The target is a CheW-like domain-containing protein from Gammaproteobacteria: MNDRKHPLTLLRDIEQRSLQNTRGLPQRAEARVRWRGIGFRIGNITLVAPLTQVHEILHYPKLTLVPGTLGWVKGLANIRGTLLPVMDLRGYLGQSVASLDTHSRIMVIQQENLNVGLLVDEVLGLKHFDPQEAVTRVKKLNEAVKPYIQGAFLQSDRTWYVFNMATLAEDPQFLQVAV

The starting design is a 94-residue minibinder: GEIEELLKEFKKALKKILKQVKKNKKISRYHYLVFTLLVAALLYYFSKIVTNEDEGEIEEAIEELRKNLKLLGEFLKVVDEQEEEEEEEEEEEE

Here is the predicted structure of the unmutated complex.
């Protein structure tokens, strides 16, 4: 079974929706400004990263193993000639290391001079939020996740926690990968 | 022997990494991370070679060490080329 999909197809879908929604229209100044992000799941937590903080989404790649590292470090992938470290975000955030399944994806981030792939349990697609959907109550989040949460939205009876990839990339703990 | 040659190559690569760090250049978090991963793997495989008594496991560790050392060498070459390009661009813009 080939579980790799062309990453440009997913990015084109996101790009086309953004272009159709905002640029070149006479009514752009009158359109509501909505917050945009990529939804994803870690365990039972639904999260959303700012759209500008996600470079692309990949299926799980072939990895060169790098032993002597912490368990959430999955290895190195060769993505179009460039080495990409791949990290299990669920494991980094203090949850059990999950088995891969058909929904697992790699979210590639390029933040604060860091280029890494984040293994997540599922990518839930492009999300739009209105300012009035913002909520200030953040509860039932474990302490490992809280440092990266910059806000939350309530939409369709689901709380979406805004996960800041730049804060993750800047955190020295995320770079402490050797045992 | 073969292990001594691989160790010499590893020592050369470590010296290059240390020179990059000591220059106090802005090594990106990306480059630091890749260096750390490959060095950790190389140290792990050298430790297996020294401590293991199973000839099959030693041979597997040697092959993985060679693979990771090749990746590190190729990565260091890319890093050197990127630094040269960035220095040239900065000088031209000024």
């Amino acid at each position: 079974m080939n579980d790799r999909k062309h990453p440009l197809t997913l990015l084109r879908d996101i790009e086309q929706r953004s272009l159709q929604n905002t640029r070149g229209l006479p009514q752009r100044a009158e359109a509501r400004v909505r917050w945009r992000g990529i939804g994803f799941r870690i365990g039972n937590i639904t999260l959303v990263a700012p759209l500008t903080q996600v470079h692309e989404i990949l299926h799980y790649p072939k990895l060169t193993l790098v032993p002597g590292t912490l368990g959430w470090v999955k290895g190195l992938a060769n993505i179009r000639g460039t080495l990409l470290p791949v990290m299990d975000l669920r494991g980094y955030l203090g949850q059990s290391v999950a088995s891969l399944d058909t929904h697992s994806r790699i979210m590639v981030i390029q933040q604060e001079n860091l280029n890494v792939g984040l293994l997540v349990d599922e990518v839930l697609g492009l999300k739009h939020f209105d300012p009035q959907e913002a909520v200030t109550r953040v509860k039932k989040l474990n302490e490992a996740v809280k440092p990266y949460i910059q806000g939350a939205f309530l939409q369709s009876d689901r709380t979406w926690y805004v996960f800041n990839m730049a804060t993750l990339a800047e955190d020295p703990q995320f770079l402490q990968v050797a045992v | 022997g073969e292990i001594e040659e691989l160790l010499k190559e590893f020592k050369k690569a470590l010296k290059k990494i240390l020179k990059q760090v000591k220059k106090n250049k802005k090594i990106s978090r990306y480059h630091y991370l890749v260096f750390t991963l490959l060095v950790a793997a190389l140290l792990y495989y050298f430790s297996k070679i020294v401590t293991n008594e199973d000839e099959g496991e030693i041979e597997e560790a040697i092959e993985e060490l060679r693979k990771n050392l090749k990746l590190l060498g190729e990565f260091l070459k890319v890093v050197d080329e990127q630094e040269e390009e960035e220095e040239e661009e900065e000088e031209e813009e000024e």

The site is largely hydrophobic, formed by target Val66, Leu76, Leu83, Pro85, Leu114 and Val177, with polar edges near Asn113 and Glu170. The binder lays its second helix across this surface, with support from its third. All structures and outcomes here are computed predictions, not measurements. Each round makes replacements in the baseline, the best design so far.

Q: Would skipping Tyr30Gln mean missing a better binder?

A: No, predicted binding falls sharply. Binder Tyr30, on the second helix, hydrogen-bonds to the backbone of target Leu83 and rests against Leu83, Pro85 and Asn115. Glutamine keeps that bond and adds one to the Asn115 backbone, but stops packing against Leu83 and Pro85. These changes alone don't establish why the drop is so large.

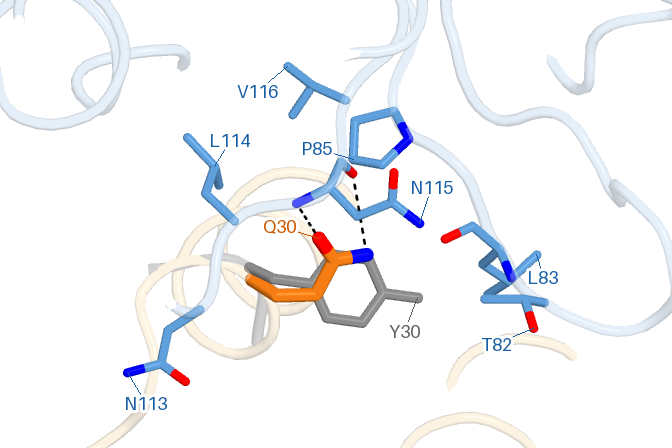
Tyr30Gln near target Leu83, Pro85 and Asn115, with the old side chain gray, the new one orange and target residues blue. Each close-up shows one of several predicted models, with close polar atoms joined by dashes; the text follows the consensus of the predictions, so the two can differ.

Q: Is Val78Lys enhancing, neutral or detrimental?

A: Enhancing, by prediction. Binder Val78, on the third helix, makes no lasting target contact. Lysine is longer and ends in a hydrogen-bond donor, and it bonds to the backbone of target Gly81, which probably explains the gain. Lys78 joins the baseline.

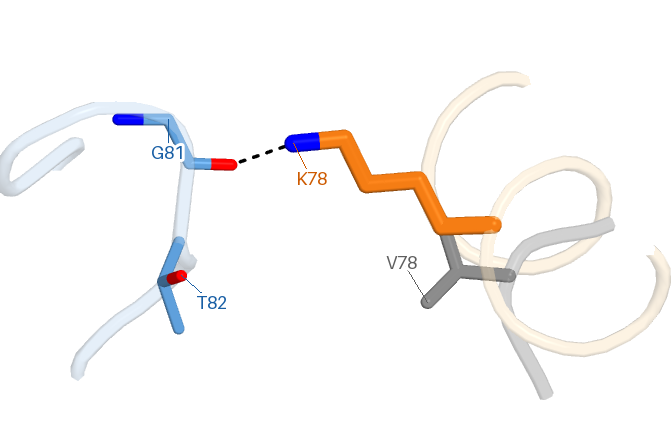
Val78Lys beside target Gly81 and Thr82.

Q: After Tyr30Gln, Leu33Glu and Tyr44Thr, how does the binder compare with the baseline?

A: It is predicted to bind far worse, and no reliable bound arrangement emerges. In the baseline, binder Leu33 nestles among target Pro85, Met87, Leu114 and Val177, while binder Tyr44 covers target Pro67 and Gly68. Burying a charge at 33 is probably costly, but Gln30 has already fared poorly alone, so the blame can't be apportioned.

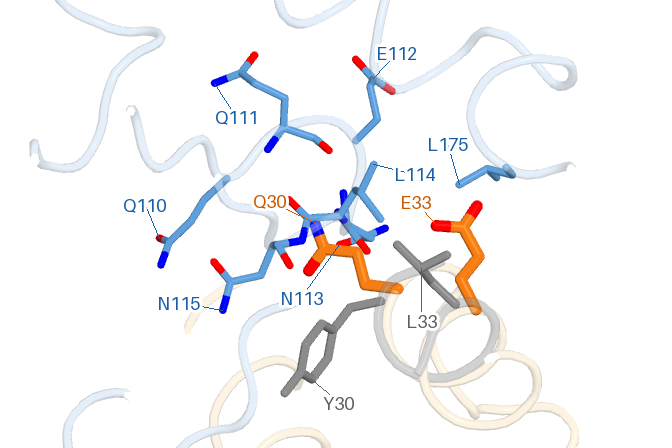
Tyr30Gln and Leu33Glu laid onto the earlier design's pose, near target Asn113, Leu114 and Leu175.

Q: Does a variant with Ser28Thr, Leu37Ile and Asn68Leu retain, exceed or fall short of baseline binding?

A: It exceeds it in the model. In the loop before the second helix, binder Thr28 settles against target Asn113, which serine only grazes. Binder Ile37 keeps leucine's contacts with target Val66, Leu76 and Pro85, trading Thr69 and Val177 for Val73. Position 68, on the third helix, stays marginal.

Binder Arg29 also gains hydrogen bonds to the backbone of target Ala169 and Glu170, while binder Ala41 loses its packing against target Pro67. No one replacement can take the credit, and all three enter the baseline.

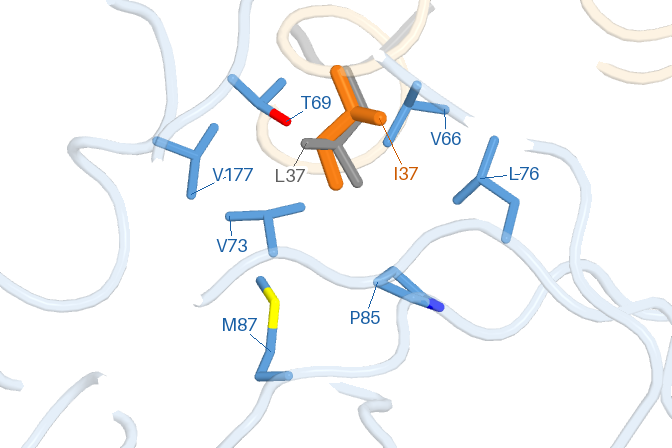
Leu37Ile among target Val66, Val73, Leu76 and Pro85.

Q: What is the expected outcome of Ala40Pro?

A: Probably much weaker binding. Proline keeps alanine's contact with target Ala178 and adds Gly68, but binder Thr36 and Tyr44 lose target Val177 and Gly68, respectively. Proline cannot donate the backbone hydrogen bond a helix needs, so it likely distorts the main binding helix.

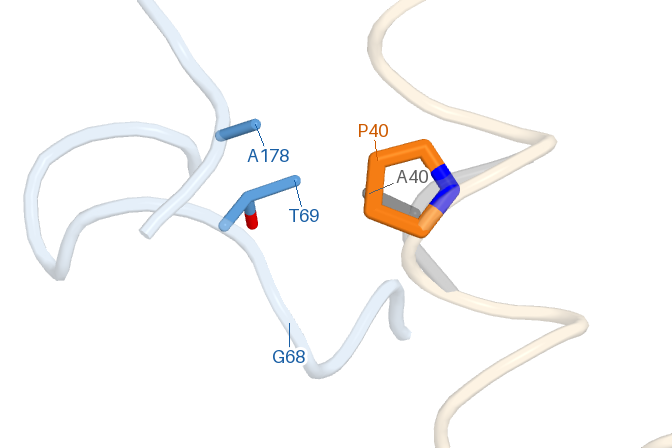
Ala40Pro near target Gly68, Thr69 and Ala178.

Q: Would passing over Tyr30Thr cost us a better binder?

A: No, predicted binding is about the same. Threonine gives up tyrosine's contacts with target Leu83, Pro85, Asn113 and Leu114, but still leans on Asn115 and bonds to its backbone. Binder Arg29 swaps target Glu170 for a backbone bond with Asn113. The aromatic ring is apparently dispensable, and the contacts don't explain why threonine is tolerated when glutamine is not.

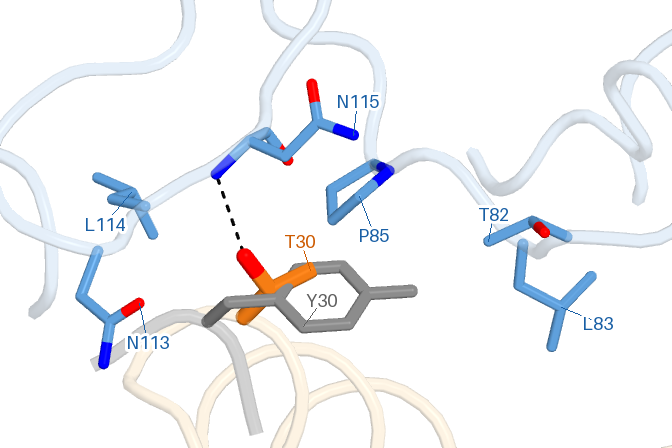
Tyr30Thr near target Leu83, Pro85 and Asn115.

Q: How would you classify Ala41Ser: enhancing, neutral or detrimental?

A: Neutral, as modelled. Binder Ala41 sits against target Val66. Serine keeps that contact, touches Pro67 and hydrogen-bonds to the backbone of both. The new bonds may only repay the cost of taking a hydroxyl out of water.

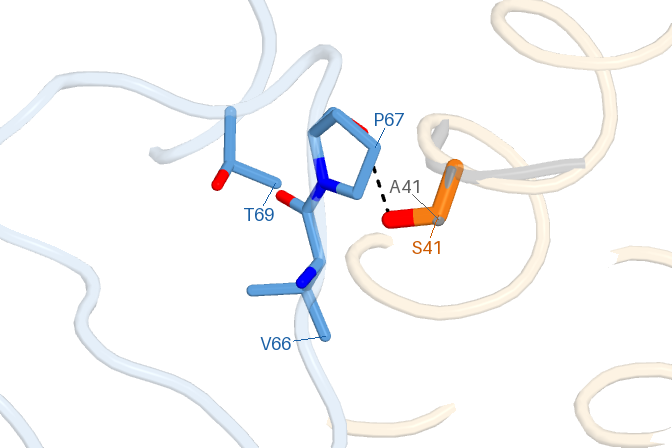
Ala41Ser beside target Val66 and Pro67.

Q: Following Ile37Tyr, how does binding compare with the baseline?

A: It is computed to be much weaker. Tyrosine keeps all of isoleucine's partners and adds target Gly75 and Val177. However, binder Leu33 loses Val177, and binder Arg29 loses target Glu170. A patch that accepts leucine and isoleucine may be too tight for the large ring, which would then displace its neighbors.

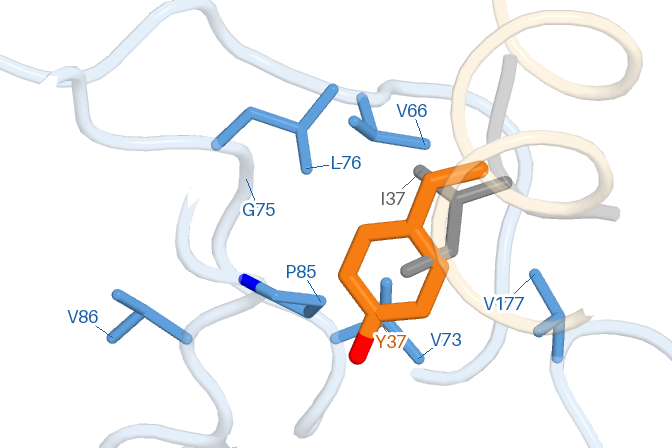
Ile37Tyr among target Val66, Gly75, Leu76 and Val177.

Q: Does Val34Ile match, beat or trail the baseline?

A: It matches it in predicted binding. Binder Val34 touches target Pro85, and the slightly larger isoleucine also reaches Leu83. Binder Leu71 and Phe75 already cover Leu83, so extra contact there may add little.

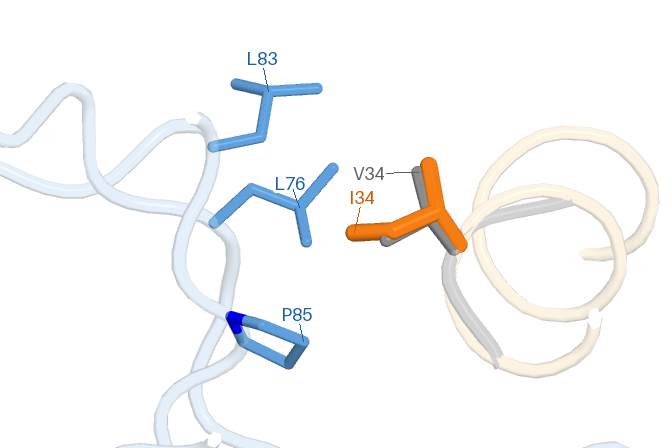
Val34Ile near target Leu76, Leu83 and Pro85.

Q: What should we expect from Tyr30Thr, Thr36Arg and Ala41Ser together?

A: Probably far weaker binding. Binder Thr30 bonds to the backbone of target Asn113 and Asn115, and Ser41 to that of Val66 and Pro67. Arg36 trades threonine's packing against target Val177 for a bond to the Leu175 backbone, and binder Leu33 loses Val177 too. With the other two replacements neutral alone, suspicion falls on the long, charged arginine, though it is not tested separately.

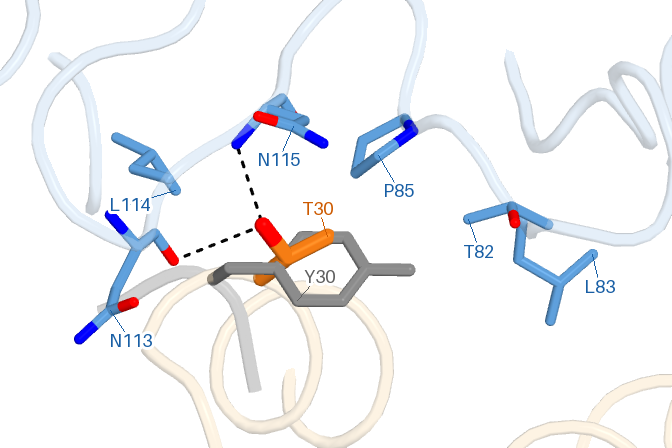
Tyr30Thr near target Pro85, Asn113 and Asn115.

Q: Would leaving out the combination of Tyr30His, Thr36Trp and Ala41Met mean overlooking a better binder?

A: No, modelled binding drops steeply. Binder His30 keeps the bond to target Leu83 but loses Pro85. Trp36 only brushes target Val177, while Met41 spans Val66 and Pro67. Binder Arg29 loses its bond to target Glu170. Larger side chains at 36 and 41 may crowd the interface, but the effects can't be separated.

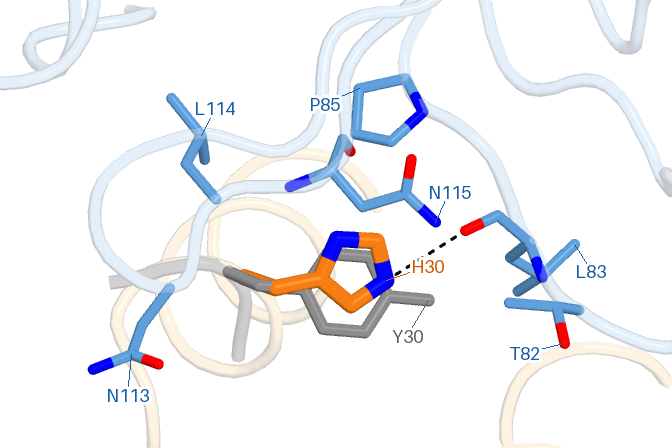
Tyr30His near target Leu83, Leu114 and Asn115.

Q: Is the combination of Tyr30Thr, Ala41Ser and Leu71Met enhancing, neutral or detrimental?

A: It is predicted to be neutral. On the third helix, binder Met71 fills leucine's hydrophobic role against target Thr64 and Leu83. Thr30 and Ser41 make the same backbone bonds as in the Arg36 variant, so their harmlessness here strengthens the case against arginine.

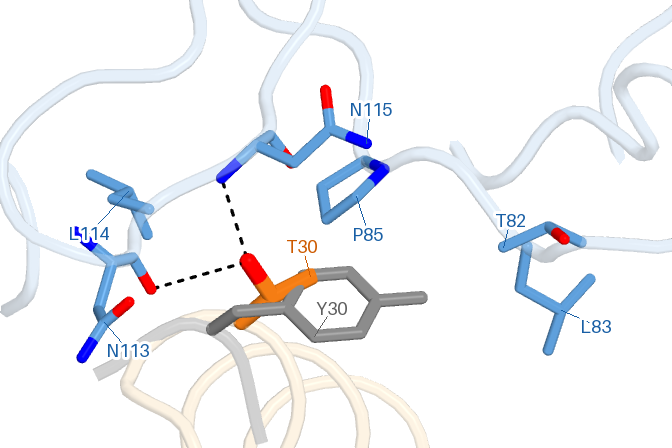
Tyr30Thr beside target Asn113, Leu114 and Asn115.

Q: With Leu33Pro, Ile37Lys and Lys78Gln, how does the binder measure up to the baseline?

A: Predicted binding is far poorer, and the model cannot place the binder with confidence. The baseline's Leu33 and Ile37 cover the hydrophobic center around target Pro85, and its Lys78 bonds to target Gly81. A helix-breaking proline and a charge in that center are both plausible causes.

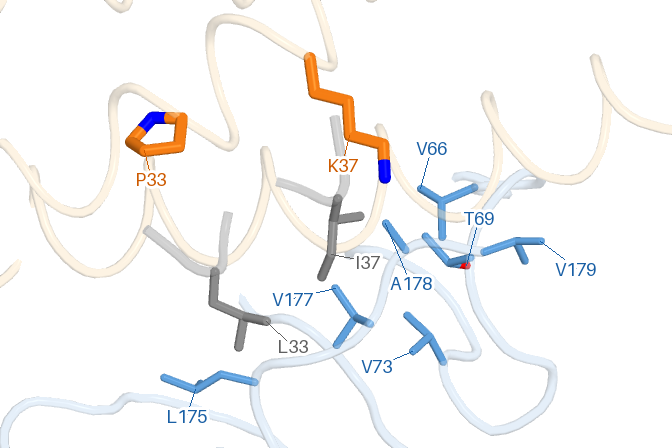
Ile37Lys and Leu33Pro laid onto the earlier design's pose, near target Val66, Val73 and Val177.

Q: Does combining Tyr30Thr, Val34Ile and Ala41Ser retain, exceed or fall short of baseline binding?

A: It is expected to retain it. Binder Ile34 reaches target Leu83, and Thr30 and Ser41 form their backbone bonds. Meanwhile, binder Thr28 loses target Asn113, and binder Arg29 loses Glu170. These individually neutral replacements stay neutral together, perhaps because gains and losses cancel.

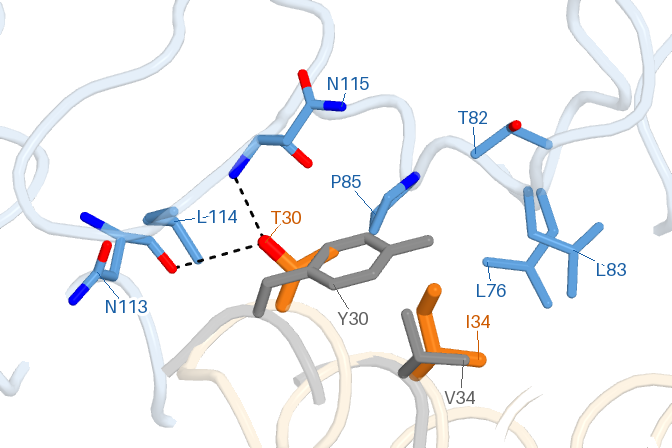
Tyr30Thr and Val34Ile near target Leu83, Pro85 and Asn115.

Q: What outcome is expected for Gly73Lys?

A: Probably unchanged binding. Neither glycine nor lysine makes a lasting target contact from this spot on the binder's third helix, so the new charge likely has nothing to engage.

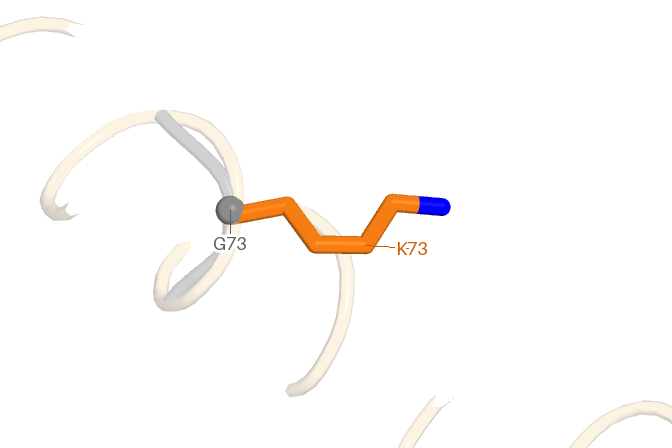
Gly73Lys, with no target residue close enough to be drawn.

Q: Would dropping the variant with Leu38Phe, Tyr44Asn and Lys78Gln mean missing a better binder?

A: No, predicted binding declines. Binder Phe38 keeps target Leu76 and adds Leu83, and Asn44 still meets target Pro67 and Gly68. Gln78 loses the bond to target Gly81, and binder Arg29 loses its bonds to Ala169 and Glu170. Giving up Lys78 plausibly contributes, given its earlier benefit, but the other replacements may matter too.

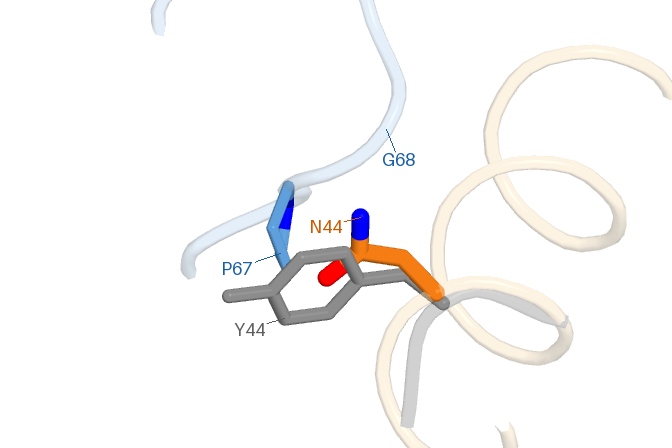
Tyr44Asn beside target Pro67 and Gly68.

The best design overall carries Ser28Thr, Leu37Ile, Asn68Leu and Val78Lys, and is predicted to bind better than the start: GEIEELLKEFKKALKKILKQVKKNKKITRYHYLVFTILVAALLYYFSKIVTNEDEGEIEEAIEELRKLLKLLGEFLKKVDEQEEEEEEEEEEEE

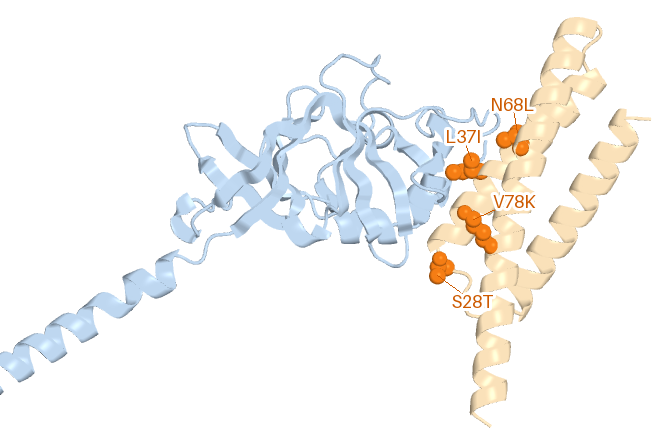
The final complex, with the target pale blue, the binder pale orange and side chains that differ from the start as orange spheres.

For this target, the predictions favor an unbroken helix with aliphatic side chains at binder positions 33 and 37, covering the patch around target Pro85. Compact residues suit its flanks: threonine at 36, alanine at 40, and alanine or serine at 41. Position 30 accepts tyrosine or threonine, 34 valine or isoleucine, and 71 leucine or methionine.

At the edges, the favored design bonds to the target backbone through Arg29 and Lys78, with the lysine the only replacement predicted to help on its own. The predictions argue against glutamine at 30, tyrosine at 37 and proline at 40. Less certainly, because they appear only in combinations, they also disfavor proline at 33, charges at 33 or 37, and bulky side chains at 36.